Mutating a minibinder against a ketosteroid isomerase-like protein

The site posed a mixed chemical problem: aromatic and aliphatic side chains lay among charged ones on the target's strands, so a binder had to cover greasy surface while accommodating polar groups. The target was a ketosteroid isomerase-like protein from Alphaproteobacteria, and the 63-residue minibinder met it with two helices and a C-terminal tail.

Target sequence: MESAEKIARDYLAAVEARDLPRAKAFLAEDMVMLFPGGKRPPSLEQLVTNSKGRYQRIGKTIEGVDLCPAGDATIAYCYGTLHGVWPDGEAFDGIRFIDRFEIRDGKIQSQWVWNDSGEHRLARGGRN

Starting binder: MSEFEELIEEFYEQFETIKRDFEKAGITDNKFLYHVREVFRPNLKYIYEIKNGKDDDDYRYLI

Predicted structure:
Amino acid sequence: MESAEKIARDYLAAVEARDLPRAKAFLAEDMVMLFPGGKRPPSLEQLVTNSKGRYQRIGKTIEGVDLCPAGDATIAYCYGTLHGVWPDGEAFDGIRFIDRFEIRDGKIQSQWVWNDSGEHRLARGGRN
Amino acid sequence: MSEFEELIEEFYEQFETIKRDFEKAGITDNKFLYHVREVFRPNLKYIYEIKNGKDDDDYRYLI
Repeated sequence: MESAEKIARDYLAAVEARDLPRAKAFLAEDMVMLFPGGKRPPSLEQLVTNSKGRYQRIGKTIEGVDLCPAGDATIAYCYGTLHGVWPDGEAFDGIRFIDRFEIRDGKIQSQWVWNDSGEHRLARGGRN
Repeated sequence: MSEFEELIEEFYEQFETIKRDFEKAGITDNKFLYHVREVFRPNLKYIYEIKNGKDDDDYRYLI
């Protein structure tokens, strides 16, 4: 059984690389994703589709992972910043993110996602 | 319950869940706690944007 931290980190890396077969191998069959505004993409494929046109490239710099026990599950909180290139070619960094993973029996049961990209768009004068 | 009220309740339940998770774990890492505060404020703002009929998903799908 791999550690919850390794599972969370490897899942995020697979998603970043758009290696969906590898990413899906970490997910429990009925896992739930919850994104800002109460959005629940029904699949990784839909999540990737929903992200198209939002940036040219995106990556995560994980500053830390905190593990919290929750009965027979472990909760992994991954946090740090996003970096990449906007659709107009302007580079960005420093957008703060948090991913909360509920992990049981080596599989991700749920993921909650947050970021502060809205604050960065306002700082850019709303260009993006 | 209205969509706005449901989103607000969910937001606060998520925040309380995080606090409880860290409390149970005995983790007092101020770096993460600071990070949480800086991120949660704009996410509350998204809920108010939905109430006002604006649904801008540029903030959502940075994955």

All structures and binding outcomes here were predictions from modeled interfaces, not measurements. Each variant was made from the baseline, the best design up to that point.

With A25S and E38V in place, the binder was predicted to outperform the starting design. Its Ser25 touched target Cys68, as alanine had. Binder Glu38 had rested against target Arg96, and valine also reached Phe97 and Ile98. Extra nonpolar contact may have helped, though neither mutation was tested alone. Both entered the baseline.

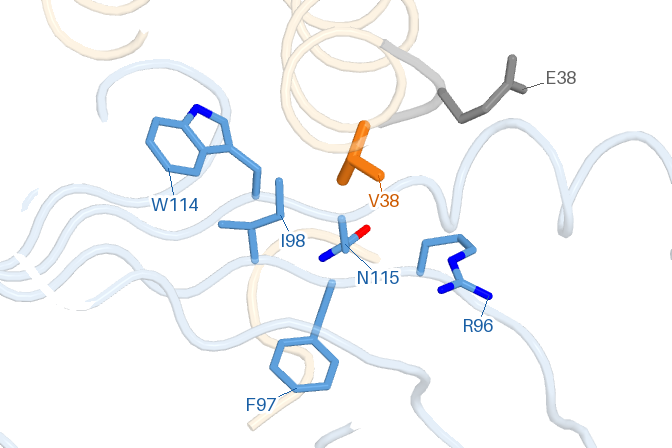
E38V, with the old side chain in gray, the new one in orange, and target residues including Arg96, Phe97 and Ile98 in blue. These views use one predicted model apiece and draw its polar contacts as dashes; the discussion ignores those that don't recur across predictions.

Binding was evaluated for E10L with P42Q, which helped in the model. Binder Leu10 stayed against target Leu34 but gave up glutamate's salt bridge to Arg40. Binder Gln42 added target Glu119 to proline's contact with Asp116. Replacing a helical proline with a polar residue plausibly suited this acidic patch, but the credit could not be divided. Both were carried forward.

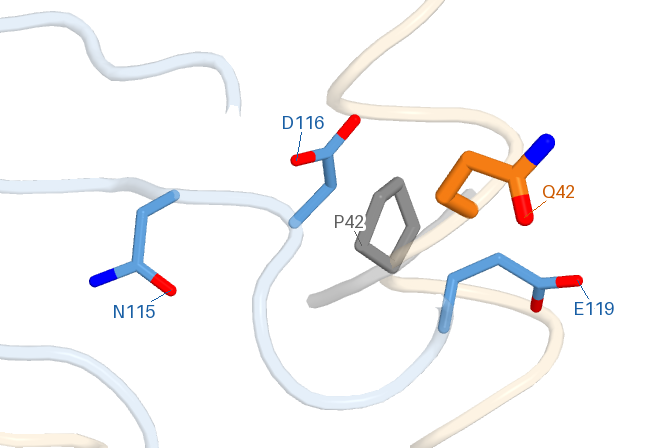
P42Q beside target Asn115, Asp116 and Glu119.

For F32Y with Q42L, the predicted outcome was a loss of affinity. Binder Phe32 had nestled against target Tyr77, Tyr79 and Ile98, whereas tyrosine found no lasting contact, perhaps because its hydroxyl did not fit. Binder position 42 shifted from the acidic patch to target Pro36, Trp114 and Asn115. The baseline stood.

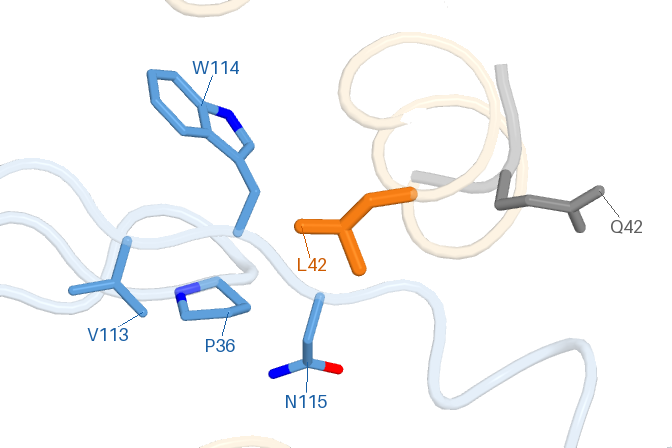
Q42L near target Pro36, Trp114 and Asn115, with the old binder overlaid on the new pose.

The D21I and I63V variant was expected to be far less able to bind. Binder Asp21 had formed a salt bridge with target Arg100 and a hydrogen bond with Tyr77, neither possible for isoleucine. The binder's terminal Ile63 had sat among target Val15, Phe35, Leu47 and Val48. The variant could not be placed reliably, so its contacts were unknown, and it was dropped.

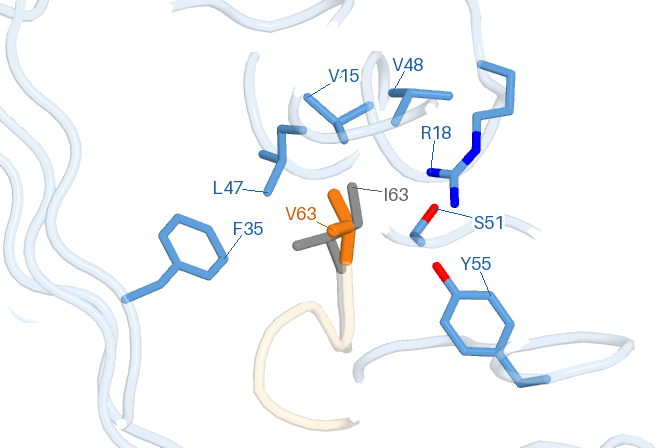
I63V among target Val15, Phe35, Leu47 and Val48.

With L7F and V39I, the modeled binder fell far short of the baseline. Its position 7 stayed beside target Gly37. In the second helix, binder Val39 had touched target Arg96, Ile98 and Asn115, while isoleucine met Ile98 and Trp114. Added bulk at either position may have shifted the helices. Neither was kept.

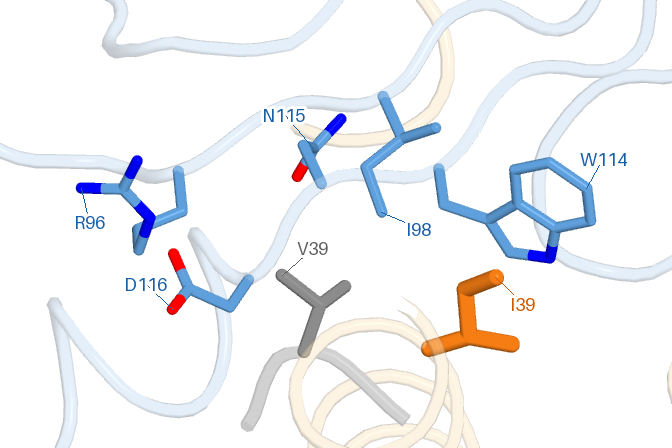
V39I with target Arg96, Ile98, Trp114 and Asn115.

Evaluation of K31N showed that it improved predicted binding. Binder Lys31, early in the second helix, had only grazed target Glu63 and Tyr79, and asparagine just brushed Tyr79. Nearby, binder Ser25 regained target Cys68, and binder Asp29 approached target Asp66 despite their like charges. These contacts did not clearly explain the gain. The variant became the baseline.

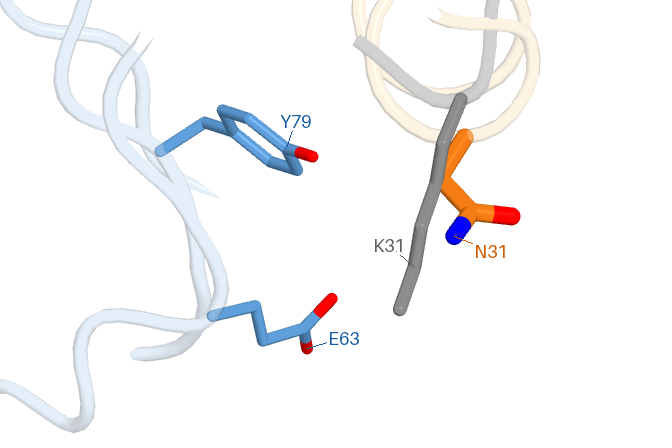
K31N near target Glu63 and Tyr79.

Next came Y61F, with essentially no change in predicted affinity. In the binder's tail, phenylalanine retained tyrosine's contacts with target Phe35, Lys39, Leu47, Asn50, Ser51 and Arg54, and added Pro41. The hydroxyl therefore seemed dispensable, although the baseline kept tyrosine.

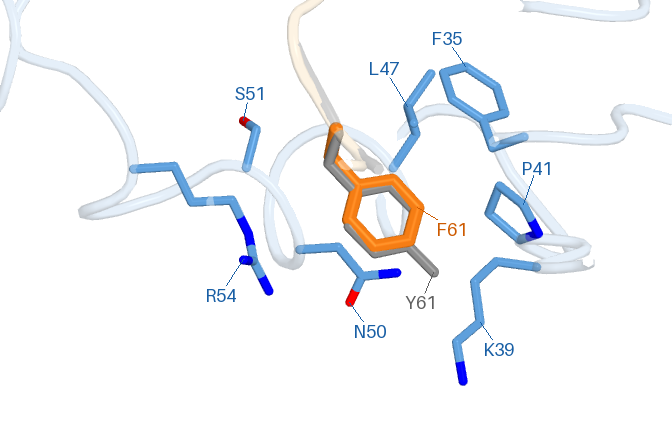
Y61F among target Phe35, Lys39, Pro41 and Leu47.

The H35F mutation was thought, from the model, to leave the binder much less able to bind. Its His35 had hydrogen-bonded to the backbone of target Gly80 and Phe97. Phenylalanine lay against target Tyr77, Tyr79 and Ile98 but had no ring nitrogens to make those bonds, a likely reason for the loss. Histidine stayed.

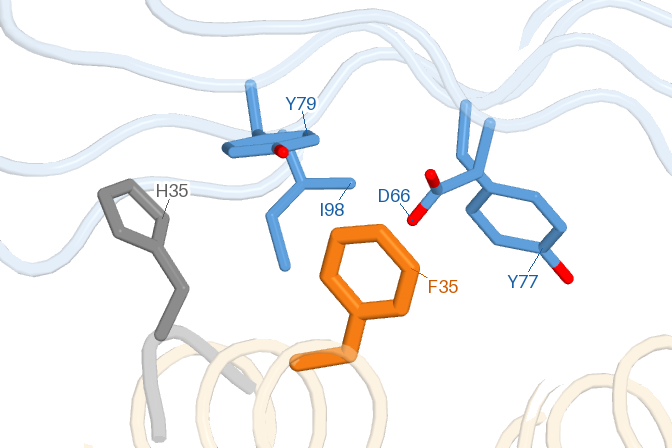
H35F near target Tyr77, Tyr79 and Ile98, with the old binder overlaid on the new pose.

Carrying H35F and R60G together, the binder was predicted to underperform the baseline by a wide margin. Its Phe35 again lacked the backbone hydrogen bonds. Binder Gly60 removed a positive charge near target Lys39 but kept little of arginine's contact with Pro36. Any relief of repulsion was apparently insufficient, and the pair was discarded.

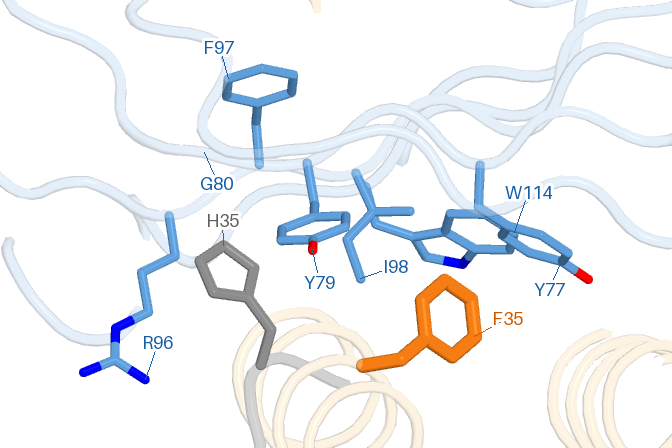
H35F with target Tyr77, Gly80, Phe97 and Ile98.

Binding was computed for I27M with D57E, which hurt it greatly. In the loop between the binder's helices, Met27 pressed on target Asp66 and Leu67, which isoleucine had only skimmed. In the tail, binder Glu57 exchanged a glancing contact with target Arg54 for a salt bridge to Lys39. These apparent gains did not explain the loss, and neither mutation was kept.

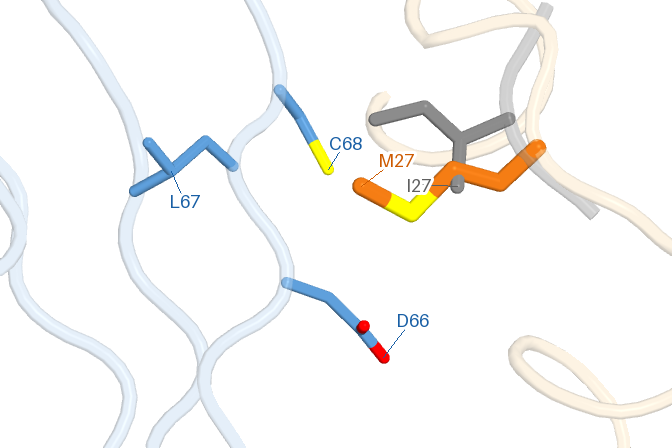
I27M beside target Asp66, Leu67 and Cys68.

For I27M with R41S, the prediction was lower affinity. Binder Met27 again met target Asp66 and Leu67. Binder Arg41 had lacked a stable partner, and serine only grazed target Asp116 and Glu119. As in the previous variant, binder Asp29 lost its hydrogen bond to target Tyr79, suggesting a disturbed loop. The baseline was unchanged.

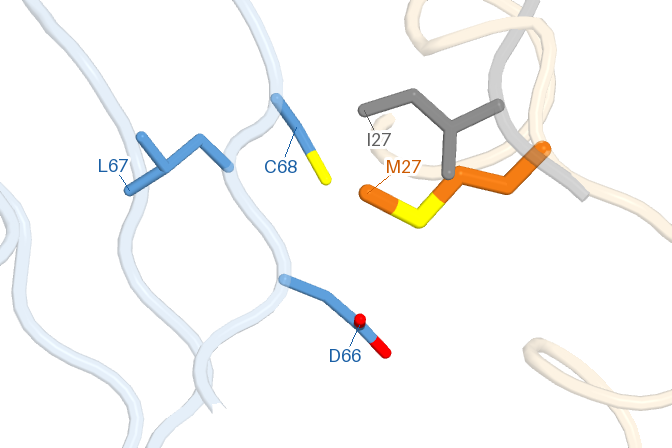
I27M and the target stretch from Asp66 to Cys68.

The T17V variant was expected to bind much more weakly. Threonine and valine, similar in shape, both leaned from the binder's first helix onto target Trp112. The lost hydroxyl had no identified hydrogen bond to the target, so the local contacts left this result unexplained. Threonine was retained.

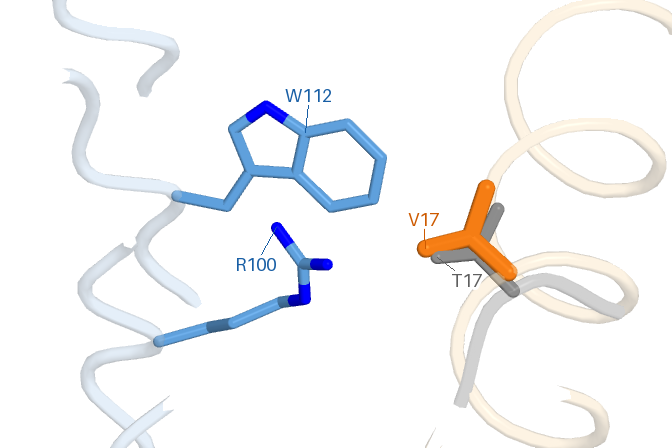
T17V near target Arg100 and Trp112.

With F22W and V39M in place, the binder trailed far behind the baseline in predicted binding. Its Phe22 had covered target Asp66, Cys68 and Tyr77, but tryptophan held no persistent contact. Of valine's target partners, binder Met39 kept only Trp114. The larger side chains probably fitted poorly, though their effects were not separated. Both were rejected.

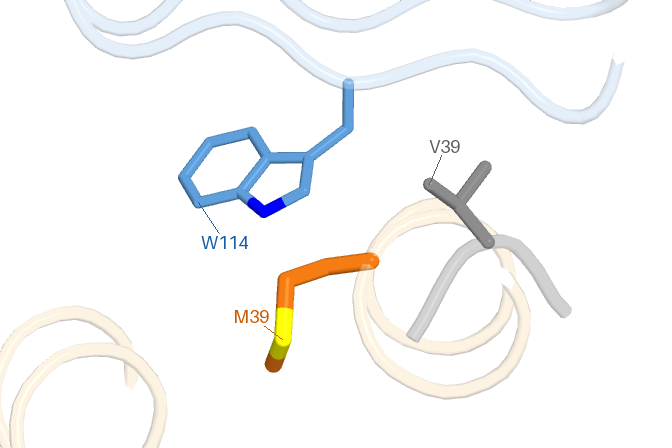
V39M near target Trp114, with the old binder overlaid on the new pose.

When I27M and H35F were evaluated together, they sharply reduced modeled binding. Binder Met27 reached target Asp66, Cys68 and Tyr77, while binder Phe22 lost Tyr77. Binder Phe35 once more lacked histidine's hydrogen bonds, and since H35F alone had been very costly, it could account for this result. The pair was set aside.

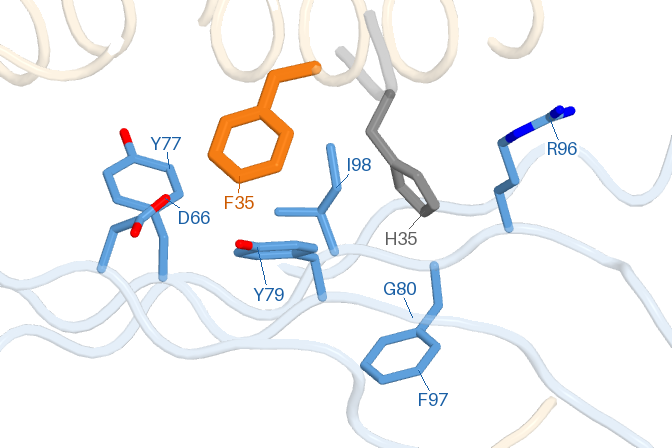
H35F among target Tyr77, Tyr79, Gly80 and Phe97.

For F32W, the computed outcome was a large loss of affinity. Like tyrosine before it, tryptophan at binder position 32 lost phenylalanine's hold on target Tyr77, Tyr79 and Ile98. This patch seemed to have room for a phenyl ring and little more, and phenylalanine remained.

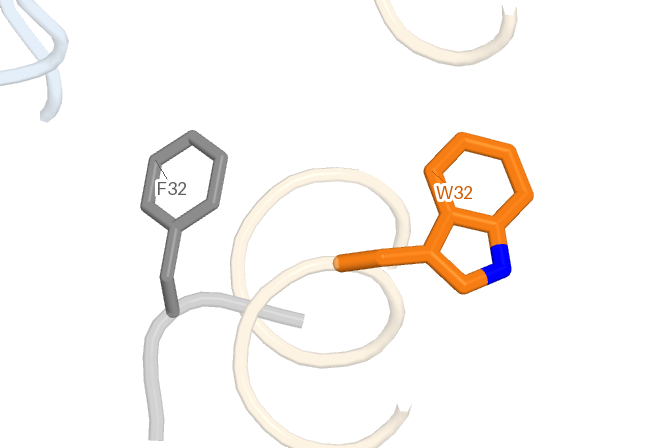
F32W, with the old binder overlaid on the new pose and no target residue near enough to draw.

The D29L mutation was predicted to leave the binder far less able to bind. Its loop residue Asp29 had hydrogen-bonded to target Tyr79 while sitting near Asp66. Leucine removed the charge conflict but made no stable contact, and binder Phe32 lost its packing too. The hydrogen bond, or aspartate's effect on loop shape, may have outweighed the repulsion. Aspartate stayed.

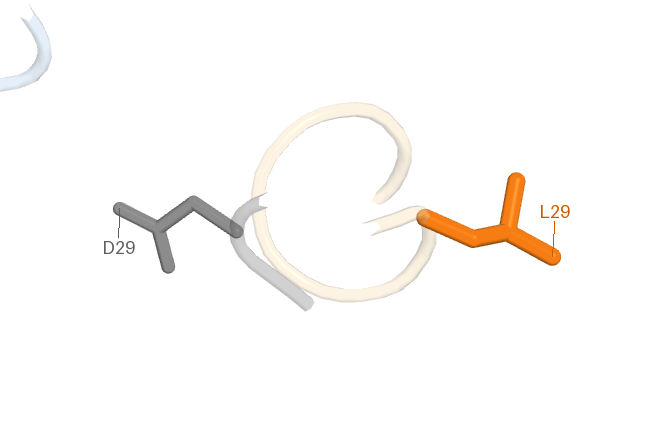
D29L, with the old binder superimposed on the new pose and no target residue within drawing range.

With D21V and L62F, the binder was computed to perform far below the baseline. It again lost the Asp21 carboxylate that had engaged target Arg100 and Tyr77, while a bulkier ring replaced binder Leu62, which had fitted against target Tyr55, Ile58 and Leu82. No trustworthy complex emerged to show which mattered, and neither was adopted.

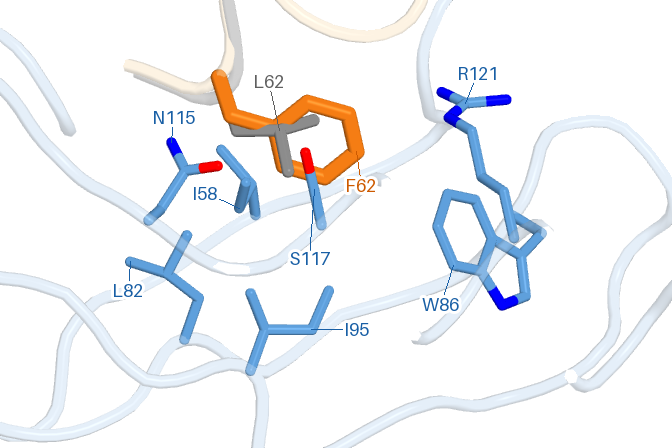
L62F among target Ile58, Leu82, Trp86 and Ile95.

The best design carried E10L, A25S, K31N, E38V and P42Q. It had a confidently modeled interface and was predicted to bind far better than the start.

Final binder: MSEFEELIELFYEQFETIKRDFEKSGITDNNFLYHVRVVFRQNLKYIYEIKNGKDDDDYRYLI

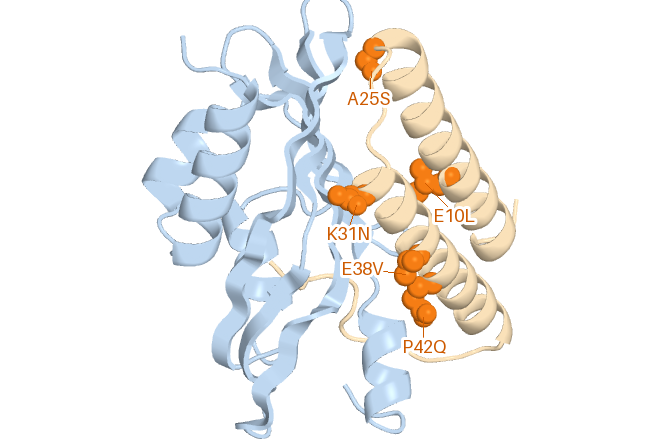
The final complex, with the target in pale blue, the binder in pale orange and the mutated side chains as orange spheres.

Overall, the predictions favored closely sized nonpolar side chains on the target's strands: binder Phe22 and Phe32 around target Tyr77, and binder Val38 and Val39 by target Arg96. They also favored specific polar partners, with binder His35 bonded to the target backbone, binder Asp29 to target Tyr79 and, judging only from paired mutations, binder Asp21 to target Arg100. The binder's Thr17 and Asn31 were preferred for unclear reasons, and its Leu10 and Gln42 as a pair. In its tail, Leu62 and Ile63 occupied largely hydrophobic surroundings, and position 61 accepted tyrosine or phenylalanine. The predictions argued against enlarging binder position 32 and, less certainly, positions 22, 27 and 39, and against trading hydrogen-bonding side chains for purely greasy ones.